Q: The target is the toxin CcdB from Alphaproteobacteria: MARFDVHRDRDGSLLLDVQTDSLPYLAIRLMVPLFAIEVAPHPLIATLNPVFQFAGGEVAMMTQYAGAVPQKVLGPVLGSLAAEACAIGRALDMLITGI

The starting antibody Fv, with heavy (H:) and light (L:) chains each numbered sequentially, is: VH: EVQLQESGPSLVKPSQTLSLTCSVTGDSKKRASRSWIRKFPGNKLEYMGYISYSGRTFYHPSLKSRISITRDTSKNQYYLQLNSVTTEDTATYYCARGGFDYWGQGTSVTVSS VL: DIVLTQSPATLSVTPGDSVSLSCRASQSVFRLLHWYQQKSHESPRLLIKYATELVSGIPSRFSGSGSGTDFTLSINSVETEDFGMYFCQQTVTKPTTFGGGTKLEIK

This is the structural model for those sequences.
């Protein structure tokens, strides 16, 4: 389990793990939903809601829907968005600090 | 019900440009990414490229100099152009939705003099 | 590019047999491996996504297993409608790639 892992949620959703790897002991992880671009709510706010390639399609990071999820209920890791770390970091910064 | 349909010429001469259209029908709520894939004789599948929701493109490196993918969002149509075709471009061409859960019926294209 | 090697190339069976089709990746694809069926004169049909998740509407005799580099599509009690080509696809890297296919044919 690592930051930037993409989990399959029990309801079929995709969840991006945005919690630092420096806090592995916490039973709760900060997760951000990834919506398929076809069903993502509009309008998307460019820096806040970056769009990534994942699993052969496009997903929007719905940063403003971030939430705490108990580790024990997370589904399997499907893959990773670690290559997008900078864009993910900017989205989180925008939500939290406005910069 | 979302359906994708490819259309265009079934025969193209070498050195010409192959132009295909993918038309999307049914109730689609949003623009989405579209991919082009082709199947060669002998059942080999090759991913060609896509156009994203925002209109950005990705092209397979082997085709990068000859391929163009564009769209007309008002018509819900997606276009493939492949320049300077050879007999090795003979294939069945498909369009597919991102995630590859919906594929068109395919259109067979032969490149021959 | 990630190479997907499918084996066997052809599998001849009698309806009612149970079969397994293999897909091996040249490097880890995690669970981003998907299985398709393509019958003659039809487009590919997605069967299994994320290595193990059966797509809605696909018969339960189909199942997928594996992660990383070794993946298996299983068909429990093959029916006559199941004959055709089967492809695996990885979606971890660009470009996405497909395996060479396994032909499932009647013995």

A: Every structure and outcome here comes from computation rather than experiment.

Q: Judge the variant combining H:Tyr50Trp, H:Gly99Leu and L:Thr91Gln: does predicted binding drop?

A: Yes, it drops. H:Trp50 keeps the target's Gln53 and adds Glu58, while L:Gln91 still rests on Ala55 and Gly56. In CDR-H3, glycine skims target residues 55 to 57, whereas leucine presses on Ala55, and neighbouring H:Phe100 loses Gly56. Crowding is plausible, but no single swap can be blamed.

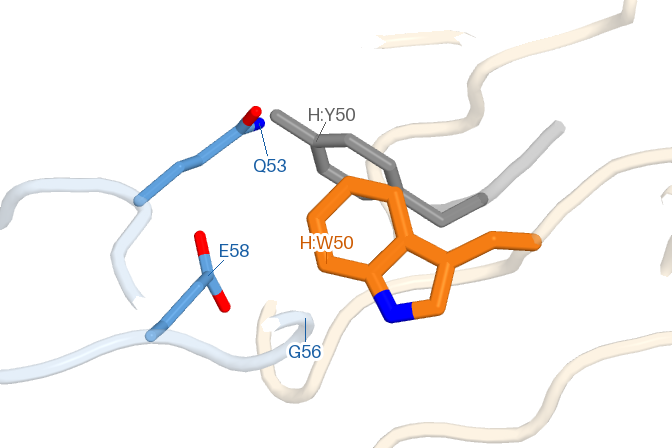
H:Tyr50Trp near the target's Gln53 and Glu58, with the old side chain gray, the new orange and the target blue. In every panel, a dashed line is a polar contact in that particular model; a bond that most other predictions lack is treated as absent in the text.

Q: Should I expect H:Ser33Asn to boost binding?

A: No, expect a steep decline. This CDR-H1 serine sits against the target's Glu58, and asparagine yields no reliable modelled complex. Its amide may fit poorly there.

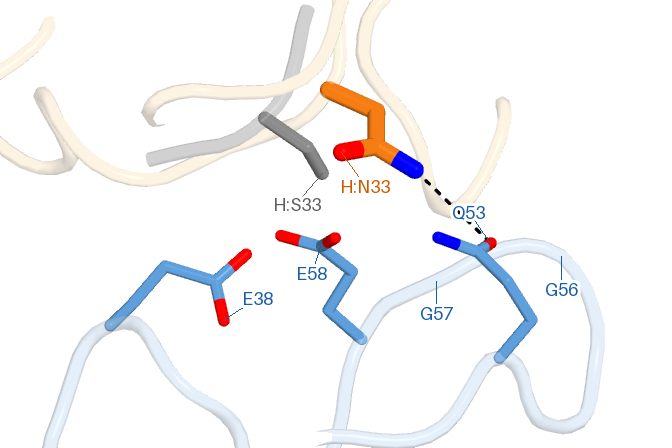
H:Ser33Asn near the target's Gln53, Gly57 and Glu58.

Q: How does H:Ser52Ile fare against the reference, the best design so far?

A: It is predicted to fare far worse. The CDR-H2 serine only grazes the target's Glu58, yet isoleucine leaves no credible pose. A branched, oily group may be unwelcome beside that carboxylate.

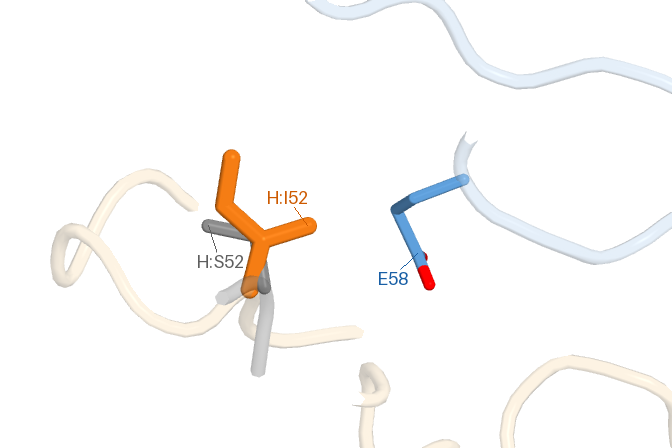
H:Ser52Ile beside the target's Glu58.

Q: Does L:Thr96Ser bind more tightly than the reference?

A: No, about as tightly in the model, so the reference stays. Neither residue makes lasting target contact from this CDR-L3 position, so the lost methyl seems dispensable.

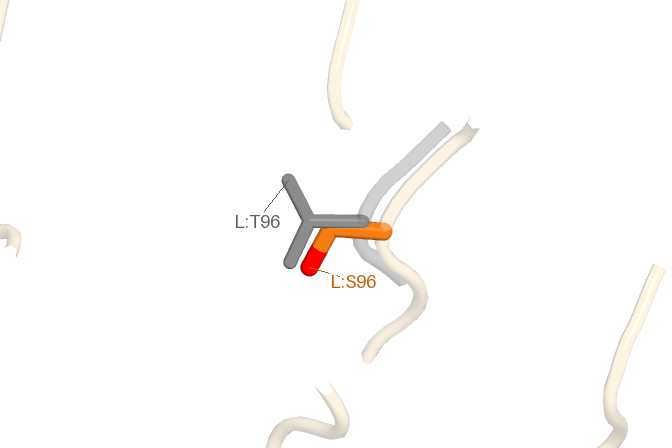
L:Thr96Ser, with no target residue close enough to draw.

Q: Judge L:Phe30Lys: does predicted binding drop?

A: No, it holds steady, and the swap is not kept. The CDR-L1 phenylalanine lies on the target's Gly79, while lysine just brushes Leu78. L:Arg31 loses its backbone hydrogen bond to Leu78, and L:Leu32 leaves Phe54. Heavy-chain gains may compensate: H:Lys29 reaches the target's Ala40 and His42, and H:Arg97 meets Glu38.

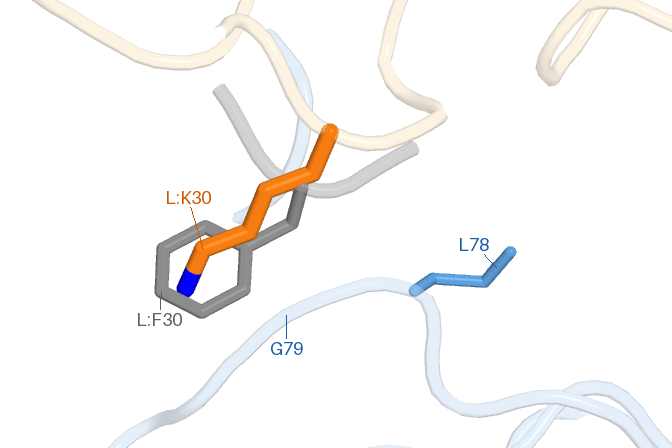
L:Phe30Lys near the target's Leu78 and Gly79.

Q: Should I expect H:Tyr50Asp to boost binding?

A: No, expect little change. Aspartate gives up this CDR-H2 ring's contact with the target's Gln53, but L:Lys94 now hydrogen-bonds to that glutamine, perhaps making up for it. The reference stands.

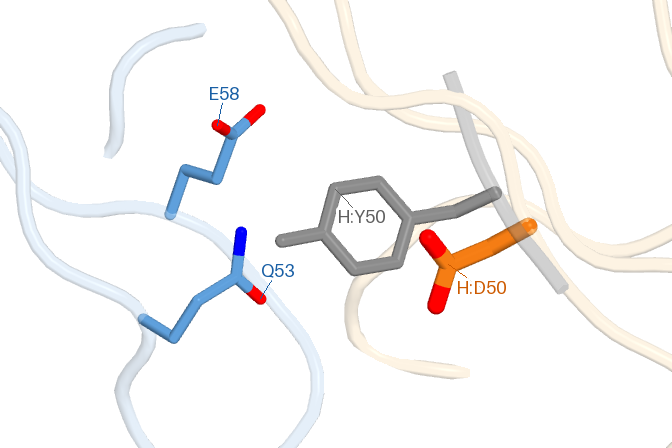
H:Tyr50Asp near the target's Gln53 and Glu58.

Q: How does L:Arg31Gly fare against the reference?

A: Far worse, by prediction. This CDR-L1 arginine lies against the target's Pro76 and Leu78 and forms a backbone-to-backbone hydrogen bond with Leu78. With glycine, no dependable pose emerges, possibly because it removes the side-chain packing and loosens the loop.

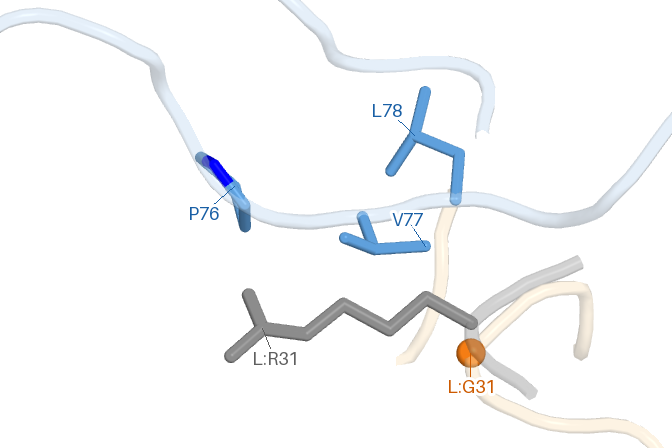
L:Arg31Gly beside the target's Pro76, Val77 and Leu78.

Q: Does L:Tyr50Asn bind more tightly than the reference?

A: No, much less tightly, the model suggests. The CDR-L2 tyrosine leans on the target's Arg8 and Leu78, and with asparagine the placement becomes uncertain. A small polar amide is probably a poor partner for that leucine.

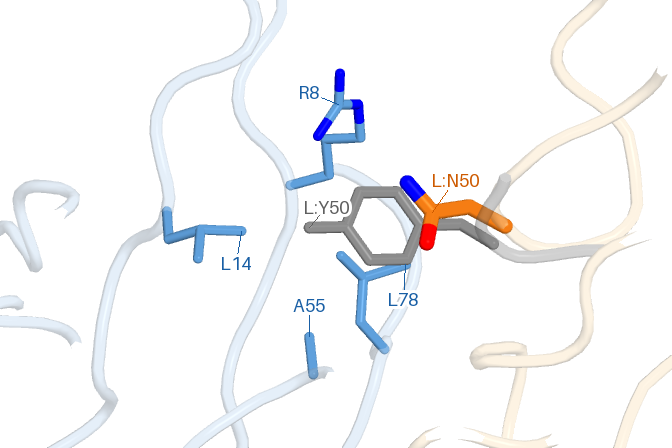
L:Tyr50Asn near the target's Arg8, Ala55 and Leu78.

Q: Judge H:Ser33Gly, H:Tyr53Thr and L:Tyr50His together: does predicted binding drop?

A: Yes, sharply. In the reference, H:Ser33 touches the target's Glu58, H:Tyr53 covers Ile37 and hydrogen-bonds to Glu58 through its backbone, and L:Tyr50 meets Arg8 and Leu78. The variant has no trustworthy pose, and the three effects cannot be separated.

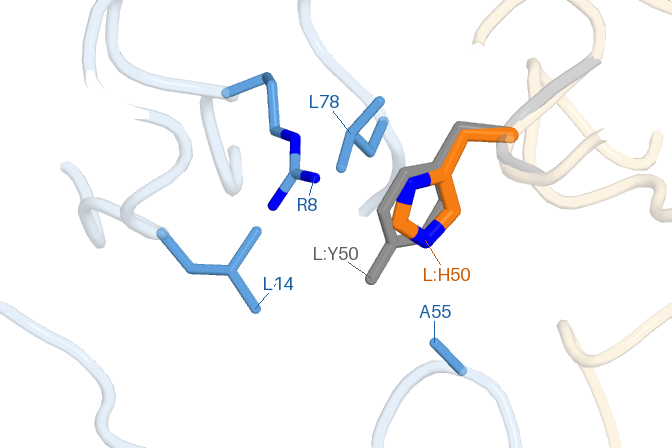
L:Tyr50His, laid onto the reference's pose, near the target's Arg8 and Leu78.

Q: Should I expect L:Arg31Tyr to boost binding?

A: No, expect a large decline. Arginine's contacts with the target's Pro76 and Leu78 give way to an unresolved pose. Bulk alone seems insufficient, and a rigid ring may not follow this strand as a long, flexible chain can.

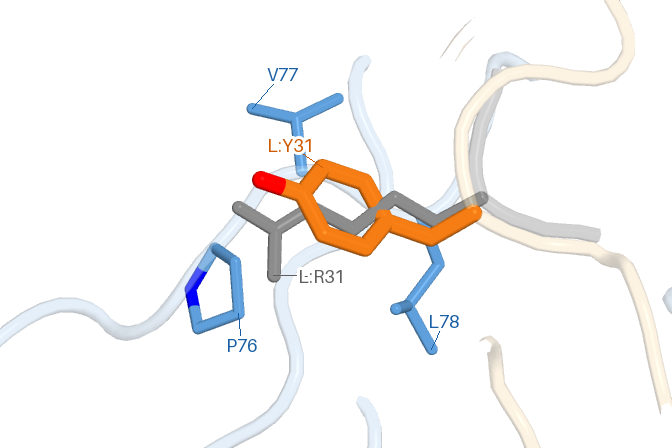
L:Arg31Tyr beside the target's Pro76, Val77 and Leu78.

Q: How does L:Tyr50Leu fare against the reference?

A: It is predicted to fare better, and becomes the reference. Leucine only lightly touches the target's Arg8, Ala55 and Leu78, and L:Leu32 loses its contact with Leu78, so the contacts do not explain the gain. Given the asparagine result, a compact nonpolar side chain may suit this spot.

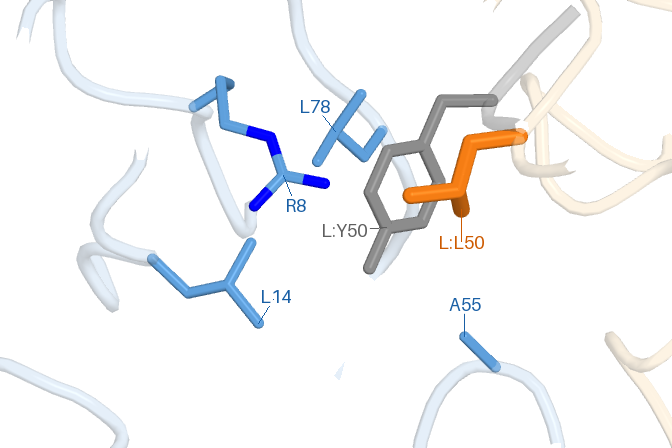
L:Tyr50Leu near the target's Arg8, Ala55 and Leu78.

Q: Does the variant with H:Ser52Gly, H:Tyr53Thr and L:Leu50Tyr bind more tightly than the reference?

A: No, far less tightly in the prediction. H:Gly52 skims the target's Glu58 as serine does. H:Thr53 keeps Ile37 and the backbone bond to Glu58, trading packing on Val51 and Glu58 for another hydrogen bond to Glu58. L:Tyr50 packs more firmly, and L:Leu32 regains Leu78. Undoing the leucine may contribute, but the cause is not isolated.

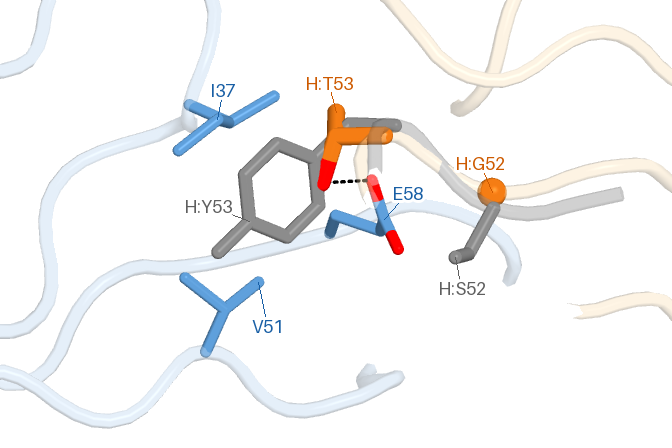
H:Tyr53Thr and H:Ser52Gly near the target's Ile37, Val51 and Glu58.

Q: Judge H:Ser33Asn on the current reference: does predicted binding drop?

A: Yes, heavily again. Serine's contact with the target's Glu58 is replaced by no convincing pose, so L:Leu50 does not rescue this swap.

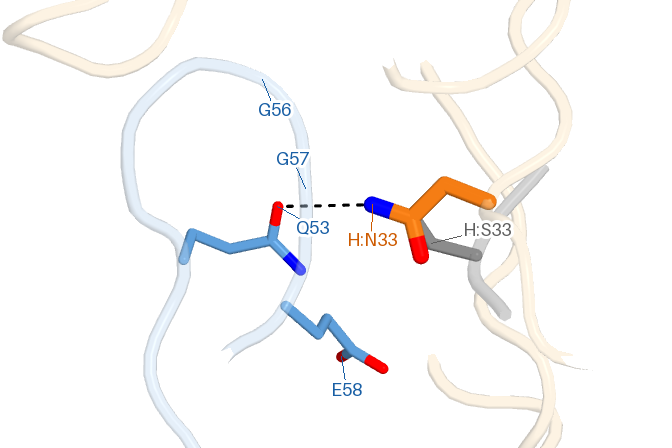
H:Ser33Asn near the target's Gly56, Gly57 and Glu58.

Q: Should I expect L:Pro95Leu to boost binding?

A: Yes, a boost is likely, and the swap is carried forward. Neither residue touches the target consistently, but L:Leu32 recovers its packing on the target's Leu78. Removing proline's constraint from CDR-L3 may let nearby loops settle differently.

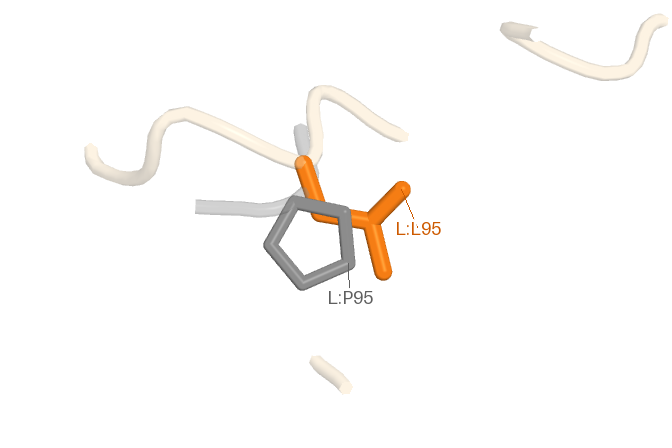
L:Pro95Leu, with no target residue near enough to show.

Q: How does the combination of H:Ser33Gln, H:Tyr50Gln and L:Arg31Thr fare against the reference?

A: Far worse, by prediction. H:Gln33 keeps serine's contacts with the target's Glu58, touches Gly57 and adds hydrogen bonds to Gln53 and the Gly56 backbone. H:Gln50 trades packing on Gln53 for a hydrogen bond. L:Thr31, however, loses Pro76 and the backbone bond to Leu78, while L:Phe30 leaves Ser80 and L:Leu32 leaves Gly79. Earlier results make the arginine's loss a suspect, though an unproven one.

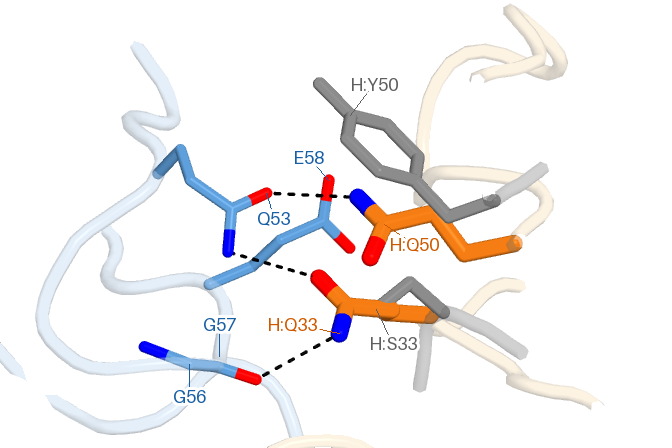
H:Ser33Gln and H:Tyr50Gln near the target's Gln53, Gly56 and Glu58.

Q: Does the variant with H:Tyr53Ser, H:Arg56Lys and L:Phe30Met bind more tightly than the reference?

A: Yes, more tightly in the model, and all three swaps are kept. H:Ser53 sheds the ring's packing on the target's Ile37, Val51 and Glu58, but retains the backbone bond to Glu58 and adds a second, as suits a hydroxyl beside a carboxylate. H:Lys56, like arginine, has no stable target contact. L:Met30 keeps Gly79 and loses Ser80. Threonine's similar bonds appear in a much poorer variant, so serine cannot claim the credit.

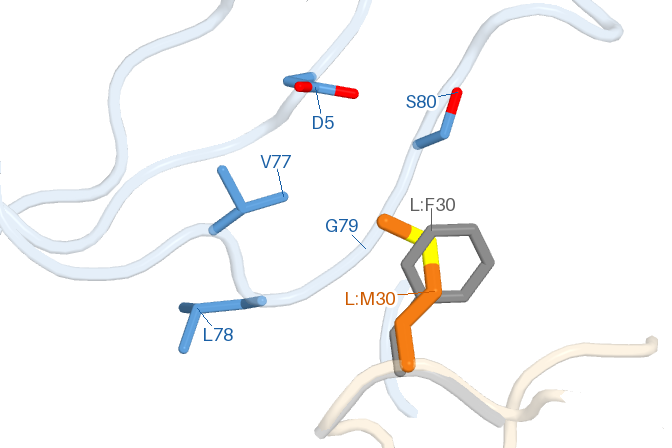
L:Phe30Met near the target's Leu78, Gly79 and Ser80.

Q: Which design is best overall?

A: That last variant, predicted to bind far better than the start. It carries L:Tyr50Leu, L:Pro95Leu, H:Tyr53Ser, H:Arg56Lys and L:Phe30Met: VH: EVQLQESGPSLVKPSQTLSLTCSVTGDSKKRASRSWIRKFPGNKLEYMGYISSSGKTFYHPSLKSRISITRDTSKNQYYLQLNSVTTEDTATYYCARGGFDYWGQGTSVTVSS VL: DIVLTQSPATLSVTPGDSVSLSCRASQSVMRLLHWYQQKSHESPRLLIKLATELVSGIPSRFSGSGSGTDFTLSINSVETEDFGMYFCQQTVTKLTTFGGGTKLEIK

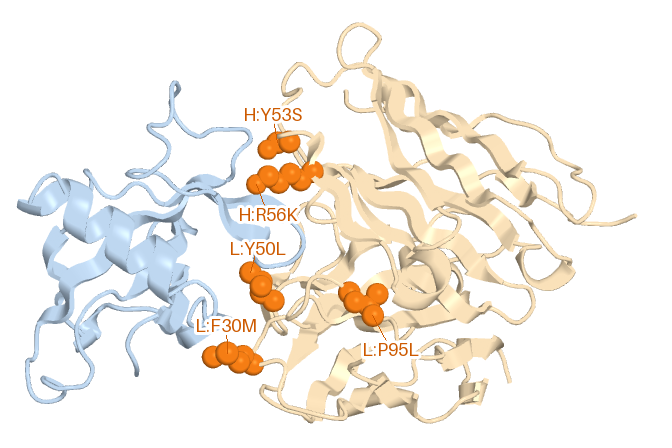
The final complex, with the target pale blue, the binder pale orange and changed side chains as orange spheres.

Q: What does this target want from a binder?

A: The predictions favor keeping L:Arg31 along the target's Pro76 and Leu78, with nonpolar L:Met30, L:Leu32 and L:Leu50 covering Phe54, Ala55, Leu78 and Gly79 between them. Acidic L:Glu53 forms a salt bridge with the target's Arg8, and leucine beats proline at L:95, apparently indirectly.

In the final model, H:Gly99, H:Phe100 and L:Thr91 meet the target's Gly56, the glycine through a backbone hydrogen bond. H:Ser53 hydrogen-bonds to the target's Glu58, while H:Lys29 and H:Ala32 rest on Glu38 and H:Arg31 engages His42.

The predictions favor leaving serine at H:33 and H:52, and they tolerate the single swaps tried at H:50, L:30 and L:96. They disfavor asparagine at H:33 or L:50, isoleucine at H:52, and glycine or tyrosine at L:31. Extra contacts alone do not reliably improve predicted binding.